# Reading an antibody interface with a DUF86 protein

The target, a DUF86 domain-containing protein from Acidithiobacillaceae: MPESSELMSALDAVHGRIEVLARRQATGMALPELVAAAVEEAAAMLRIMLSAEHKSYTSDADLLALWKALVKGSPHWNTIRDNCRELIYYQNCLRAERGDALPTRPDRMVMHTLRHIHLYLRSYVEQHGGGQV

The starting antibody Fv: VH: EVQLVQSGAEVKKPGASVKVSCKASGYTSTYYPIHWVRQAPGQGLEWIGGIHPENGAEFYRRKFQGRVTMTADTSTSTVYMELSSLRSEDTAVYYCARTGFRYFHFKYWGQGTLVTVSS VL: DVQVTQSPSSLSASVGDRVTITCRSSESAEFLHLFDELSWYLHKPGKAPQLLIYEASNRASGVPDRFSGSGSGTDFTLTISSLQPEDFATYYCQQNIGYFNTFGQGTKVEIK

Antibody residues carry HC or LC for the heavy or light chain, and unprefixed residues belong to the target. Numbering is sequential along each chain. All structures and changes in binding are computed predictions, not measurements.

The site is mostly helical. The HC loops meet M109, H112, D82 and E86, while the LC loops gather around R81, R85 and Y89. Each design mutates the reference, the best sequence so far, beginning with the starting Fv.

## 1. LC F100R

What happens when LC F100R puts a charge in CDR-L3?

The design ranks lower and is set aside. LC F100 rests against A101 and L102, a nonpolar patch that probably suits a ring better than arginine. The mutant cannot be placed reliably, so its contacts are unknown.

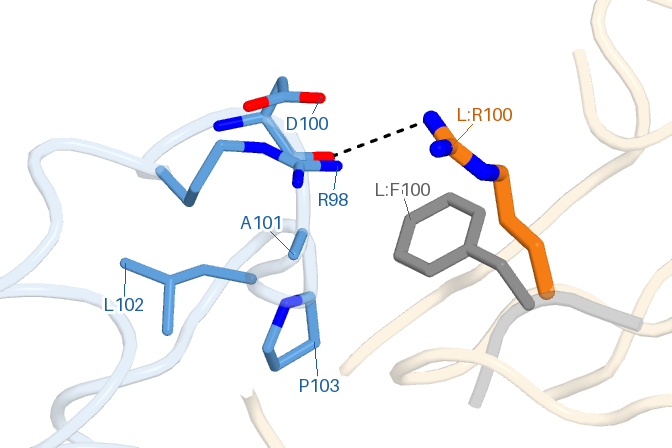
LC F100R near A101, L102 and P103, with the old side chain gray, the new one orange and target residues blue. Throughout, dashed lines are the polar contacts of just the one model drawn; the discussion ignores those that don't recur across predictions.

## 2. HC R102H and LC Y99L

How do HC R102H in CDR-H3 and LC Y99L in CDR-L3 fare together?

The pair is predicted to be severely damaging and is dropped. HC R102 has no steady contact here, whereas LC Y99 hydrogen-bonds to E86 and lies against P103 and M109. Losing that ring may matter, but neither mutation is isolated and no dependable pose emerges.

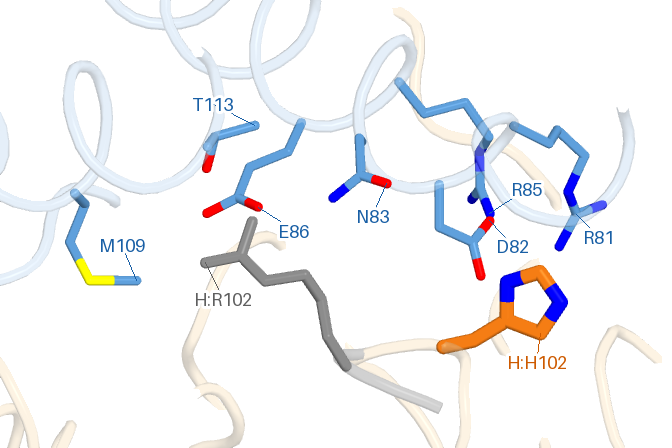
HC R102H, overlaid on the earlier pose, near R81, D82 and E86.

## 3. HC A57W

What does the added bulk of HC A57W do in CDR-H2?

This design ranks far lower, so alanine stays. HC A57 sits against M109, probably with too little room for an indole, although the mutant's placement is too uncertain to confirm a clash.

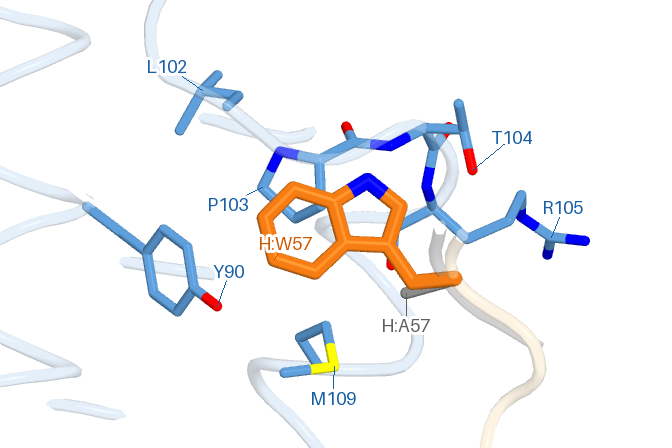
HC A57W, overlaid on the earlier pose, near P103, T104 and M109.

## 4. HC Y31T

How does CDR-H1 respond to HC Y31T?

The mutation is predicted to be tolerated, and the reference stands. Tyrosine leans on H112 and H116, which threonine only grazes. That packing apparently contributes little.

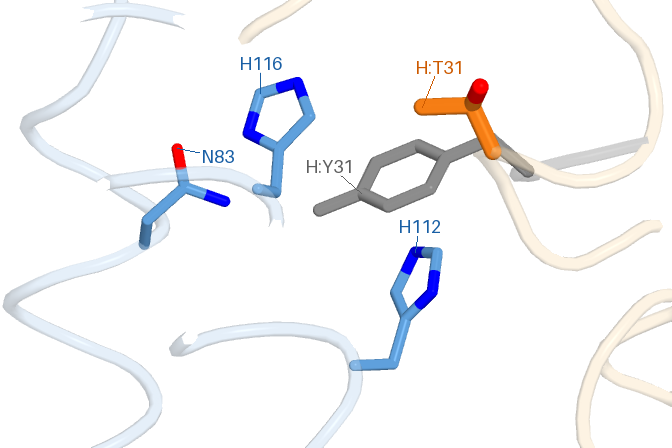
HC Y31T beside N83, H112 and H116.

## 5. HC N55L

What follows when HC N55L replaces a polar CDR-H2 side chain with a nonpolar one?

The modelled interface improves, and this becomes the reference. The backbone hydrogen bond to R108 survives, while side-chain packing moves from R108 to M109 and H112. Covering methionine and a histidine ring with leucine plausibly outweighs two losses: HC H52's contact with H112 and HC Y103's hydrogen bond to N83.

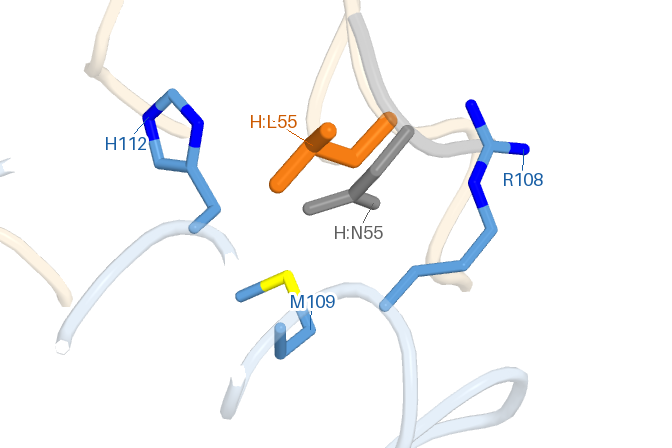
HC N55L with R108, M109 and H112.

## 6. LC H33V

Does LC H33V in CDR-L1 change the ranking?

It ranks about level and is not kept. Valine meets Y89 as histidine does, suggesting that this contact needs no imidazole. Elsewhere, LC Y99 gains contact with Y90.

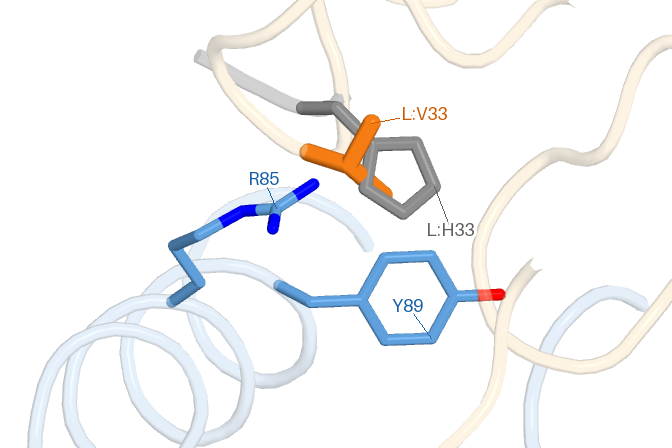
LC H33V beside R85 and Y89.

## 7. LC F31M, H33V, L34E and Y99F

What if LC F31M, LC H33V and LC L34E in CDR-L1 accompany LC Y99F?

The combination is predicted to be advantageous, and all four enter the reference. LC E34 keeps leucine's contact with L64 and adds a salt bridge to K68. LC F99 gives up the hydrogen bond to E86 but lies against E86, Y90 and M109. LC V33 touches R85 as well as Y89, while LC M31 loses phenylalanine's contact with A96. The new charge pair is an appealing explanation, but no single mutation can take the credit.

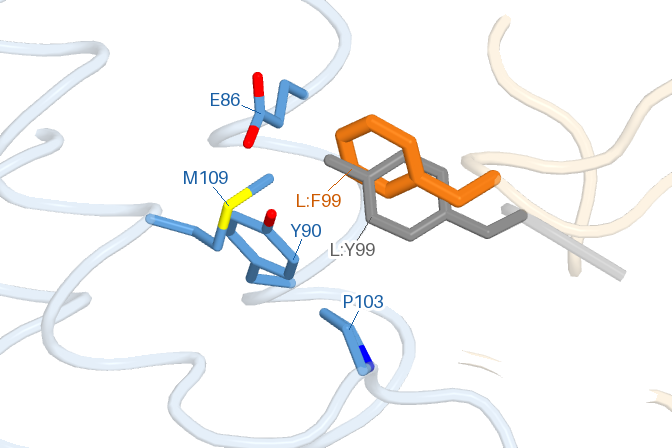
LC Y99F among E86, Y90, P103 and M109.

## 8. HC H52Y and LC M31L

Where does HC H52Y in CDR-H2 rank when paired with LC M31L?

The design ranks higher, and both mutations carry forward. HC Y52 meets M109, as histidine does. LC L31 reaches C93 and R98, where methionine has no steady partner. Contacts also form between HC F101 and N78, LC E30 and A96, and LC V33 and I88, while LC F100 leaves L102. Branched leucine may seat its loop better, though the tyrosine could also contribute.

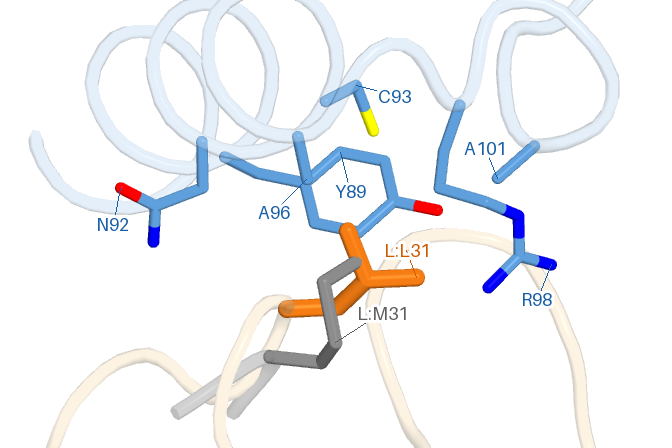
LC M31L near N92, C93, A96 and R98.

## 9. HC R102S

What is the effect of shortening a CDR-H3 side chain through HC R102S?

The modelled interface deteriorates, so arginine stays. In this reference it rests on N78, close to the like charge of R81. Serine removes that repulsion but only brushes R81 and D82. Arginine's reach seems worth its electrostatic cost, even though HC F104 gains contact with R85 in the mutant.

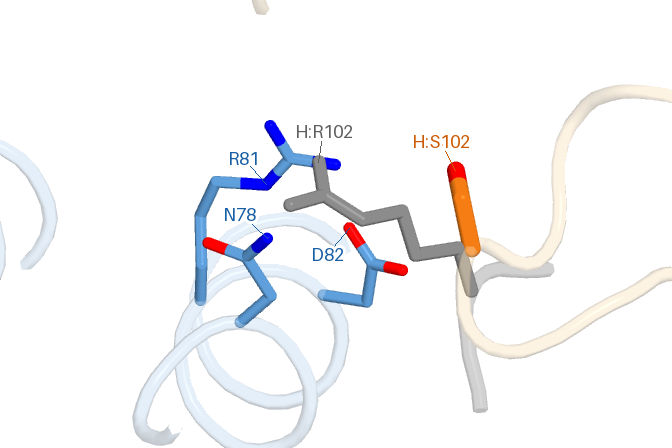
HC R102S with N78, R81 and D82.

## 10. HC Y103G

What if HC Y103G removes the neighbouring side chain altogether?

The ranking holds roughly steady, leaving the reference unchanged. Tyrosine lies against D82 and E86 and, in this reference, hydrogen-bonds to N83. Glycine retains only the backbone hydrogen bond to D82, and HC F101 loses N78. The backbone may matter more here than the ring.

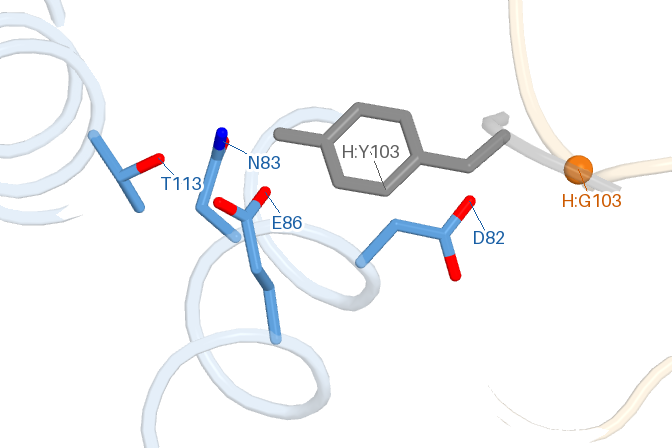
HC Y103G near D82, N83 and E86.

## 11. HC Y103R

How does a positive charge fare at the same position, with HC Y103R?

It is predicted to be tolerated, and tyrosine remains. Arginine keeps the backbone bond and packing with D82, loses the N83 bond and forms a salt bridge with E86. Three very different residues rank alike, so an attractive charge pair need not bring a net gain.

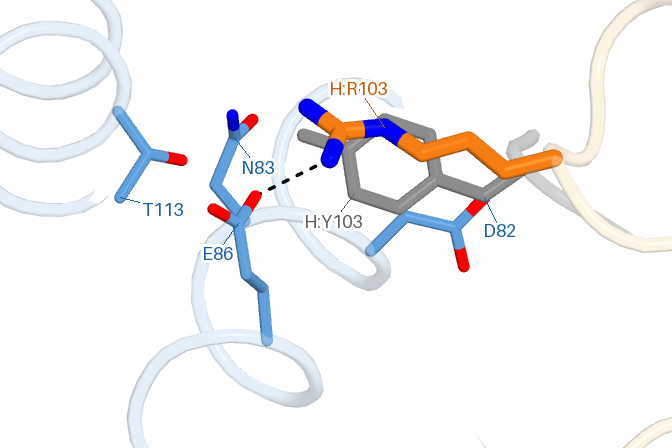
HC Y103R near D82, N83 and E86.

## 12. LC L32K

What comes of placing lysine in CDR-L1 with LC L32K?

The design ranks higher and becomes the reference. LC L32 has a backbone hydrogen bond to N92, whereas lysine scarcely reaches that residue. These contacts do not explain the gain.

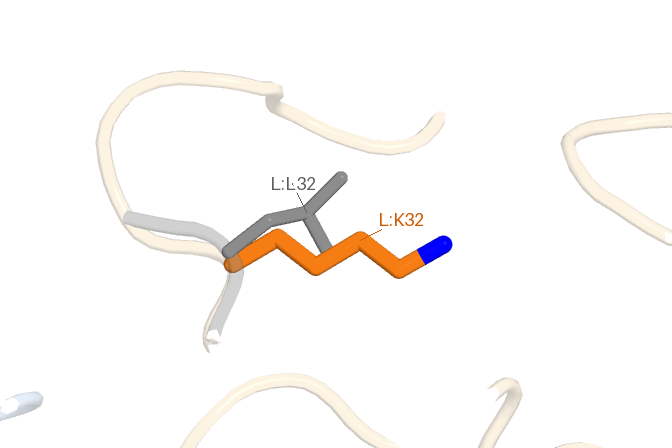
LC L32K, with no target residue near enough to draw.

## 13. HC R102V and LC N96I

How does HC R102V perform alongside LC N96I in CDR-L3?

The modelled interface deteriorates sharply, and neither is kept. HC R102 now hydrogen-bonds to both the backbone and side chain of N78, while valine offers only packing against N78 and T79. The backbone bonds of LC V33 and LC E34 to R85 also disappear. LC position 96 has no steady target contact either way, but might affect loop shape, so the blame cannot be divided.

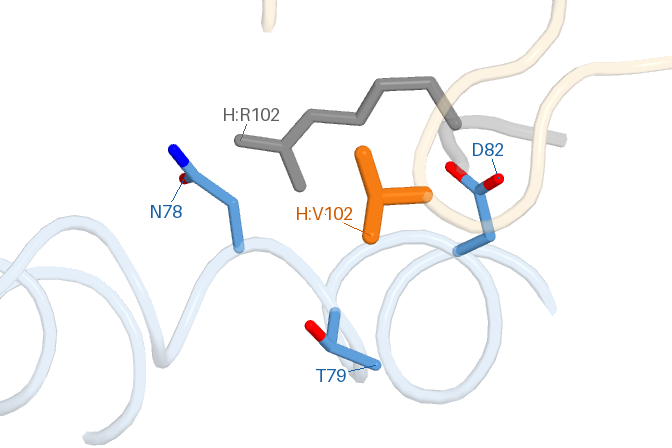
HC R102V near N78, T79 and D82, with the old binder overlaid on the new pose.

## 14. HC R102V and LC E34D

And if HC R102V comes with LC E34D instead?

This pair ranks lower than the reference and is discarded. Valine merely skims D82, without arginine's bonds to N78. The shorter LC D34 forms a salt bridge with R85 but loses L64 and K68, and both CDR-L1 backbone bonds to R85 go. Insufficient reach at either position could account for the result.

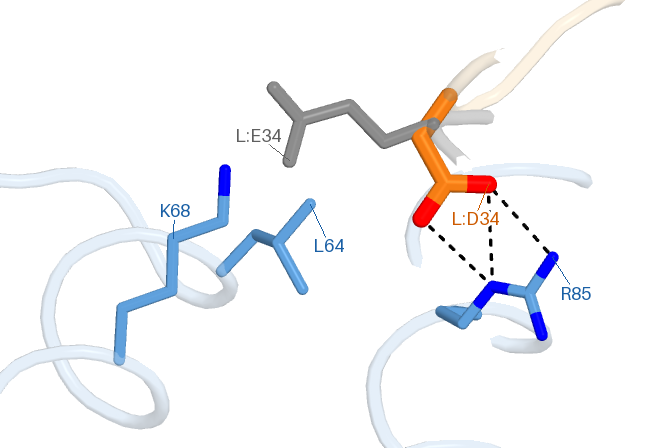
LC E34D with L64, K68 and R85.

## 15. LC F35D and LC G98V

What do LC F35D in CDR-L1 and LC G98V in CDR-L3 do together?

They are predicted to be damaging, and the reference stands. LC F35 nestles against W67, R81 and R85, whereas aspartate finds no steady partner despite those positive charges. LC V98 packs against E86 and Y89, where glycine hardly touches Y89. Among other shifts, R81 trades its salt bridge with LC E37 for one with LC E34, and the backbone bonds to R85 vanish. The new contacts may not repay the lost ring and bonds, though neither mutation is tested alone.

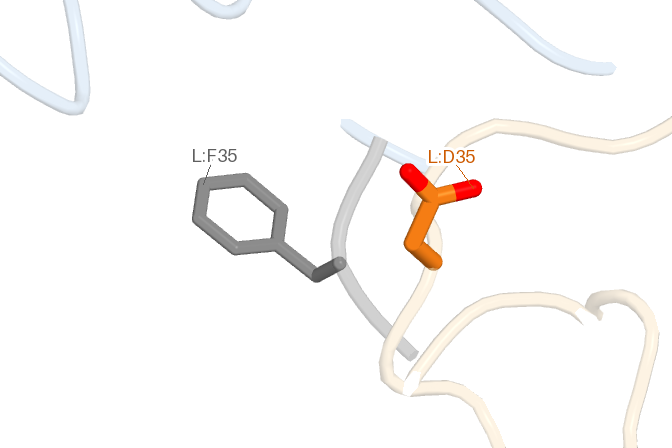
LC F35D, with the old binder overlaid on the new pose and no target residue near enough to draw.

## 16. HC Y52M and LC F100I

What results when HC Y52M and LC F100I exchange rings for nonaromatic side chains?

The design ranks lower, so both rings stay. HC M52 still meets M109, but LC I100 only grazes Y89 and A101, where phenylalanine rests on A101. Backbone bonds from HC L55 to R108 and LC V33 to R85 are lost, while LC L31 gains one to N92 and LC F35 reaches K68. A poorer fit at either position is plausible.

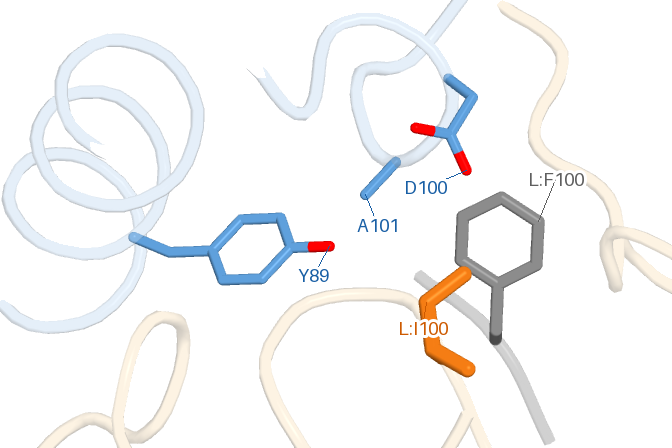
LC F100I near Y89, D100 and A101.

## What this target asks of a binder

Design 12 is the overall best: VH: EVQLVQSGAEVKKPGASVKVSCKASGYTSTYYPIHWVRQAPGQGLEWIGGIYPELGAEFYRRKFQGRVTMTADTSTSTVYMELSSLRSEDTAVYYCARTGFRYFHFKYWGQGTLVTVSS VL: DVQVTQSPSSLSASVGDRVTITCRSSESAELKVEFDELSWYLHKPGKAPQLLIYEASNRASGVPDRFSGSGSGTDFTLTISSLQPEDFATYYCQQNIGFFNTFGQGTKVEIK

It carries HC H52Y and HC N55L, with LC F31L, LC L32K, LC H33V, LC L34E and LC Y99F. It ranks far higher than the start, and its interface is predicted with confidence.

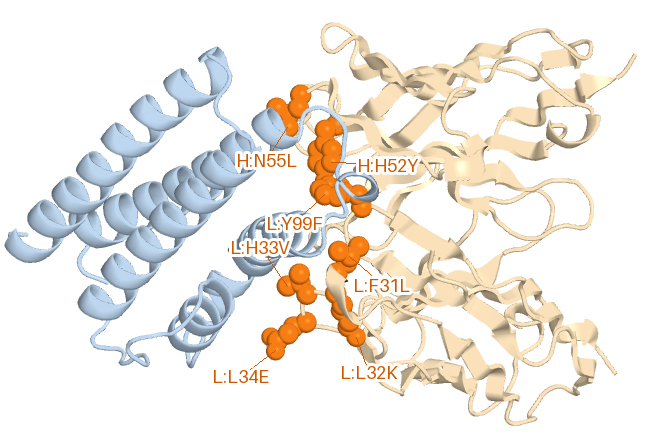
The final complex, with the target pale blue, the binder pale orange and side chains that differ from the start as orange spheres.

Around M109, the predictions favor close, largely nonpolar packing: leucine at HC 55, a small residue at HC 57 and, on evidence from combined mutations, rings at HC 52 and LC 99. Nearby, LC F100 covers A101, and the untested HC E58 bonds to the backbone of T104.

On the polar surface, they favor reach, with arginine at HC 102 for N78 and probably glutamate at LC 34 for K68. The preferred CDR-L1 also places LC L31 against C93, LC V33 against I88 and Y89, and LC F35 against W67, R81 and R85, while keeping its backbone bonds to R85. Lysine is favored at LC 32 for unclear reasons. HC 31 and HC 103 are permissive despite their contacts.

The predictions argue against great bulk at HC 57, arginine at LC 100 and shorter side chains at HC 102. Less directly, they discourage shortening LC E34, placing isoleucine at LC 96, or removing the rings at HC 52, LC 35 and LC 99.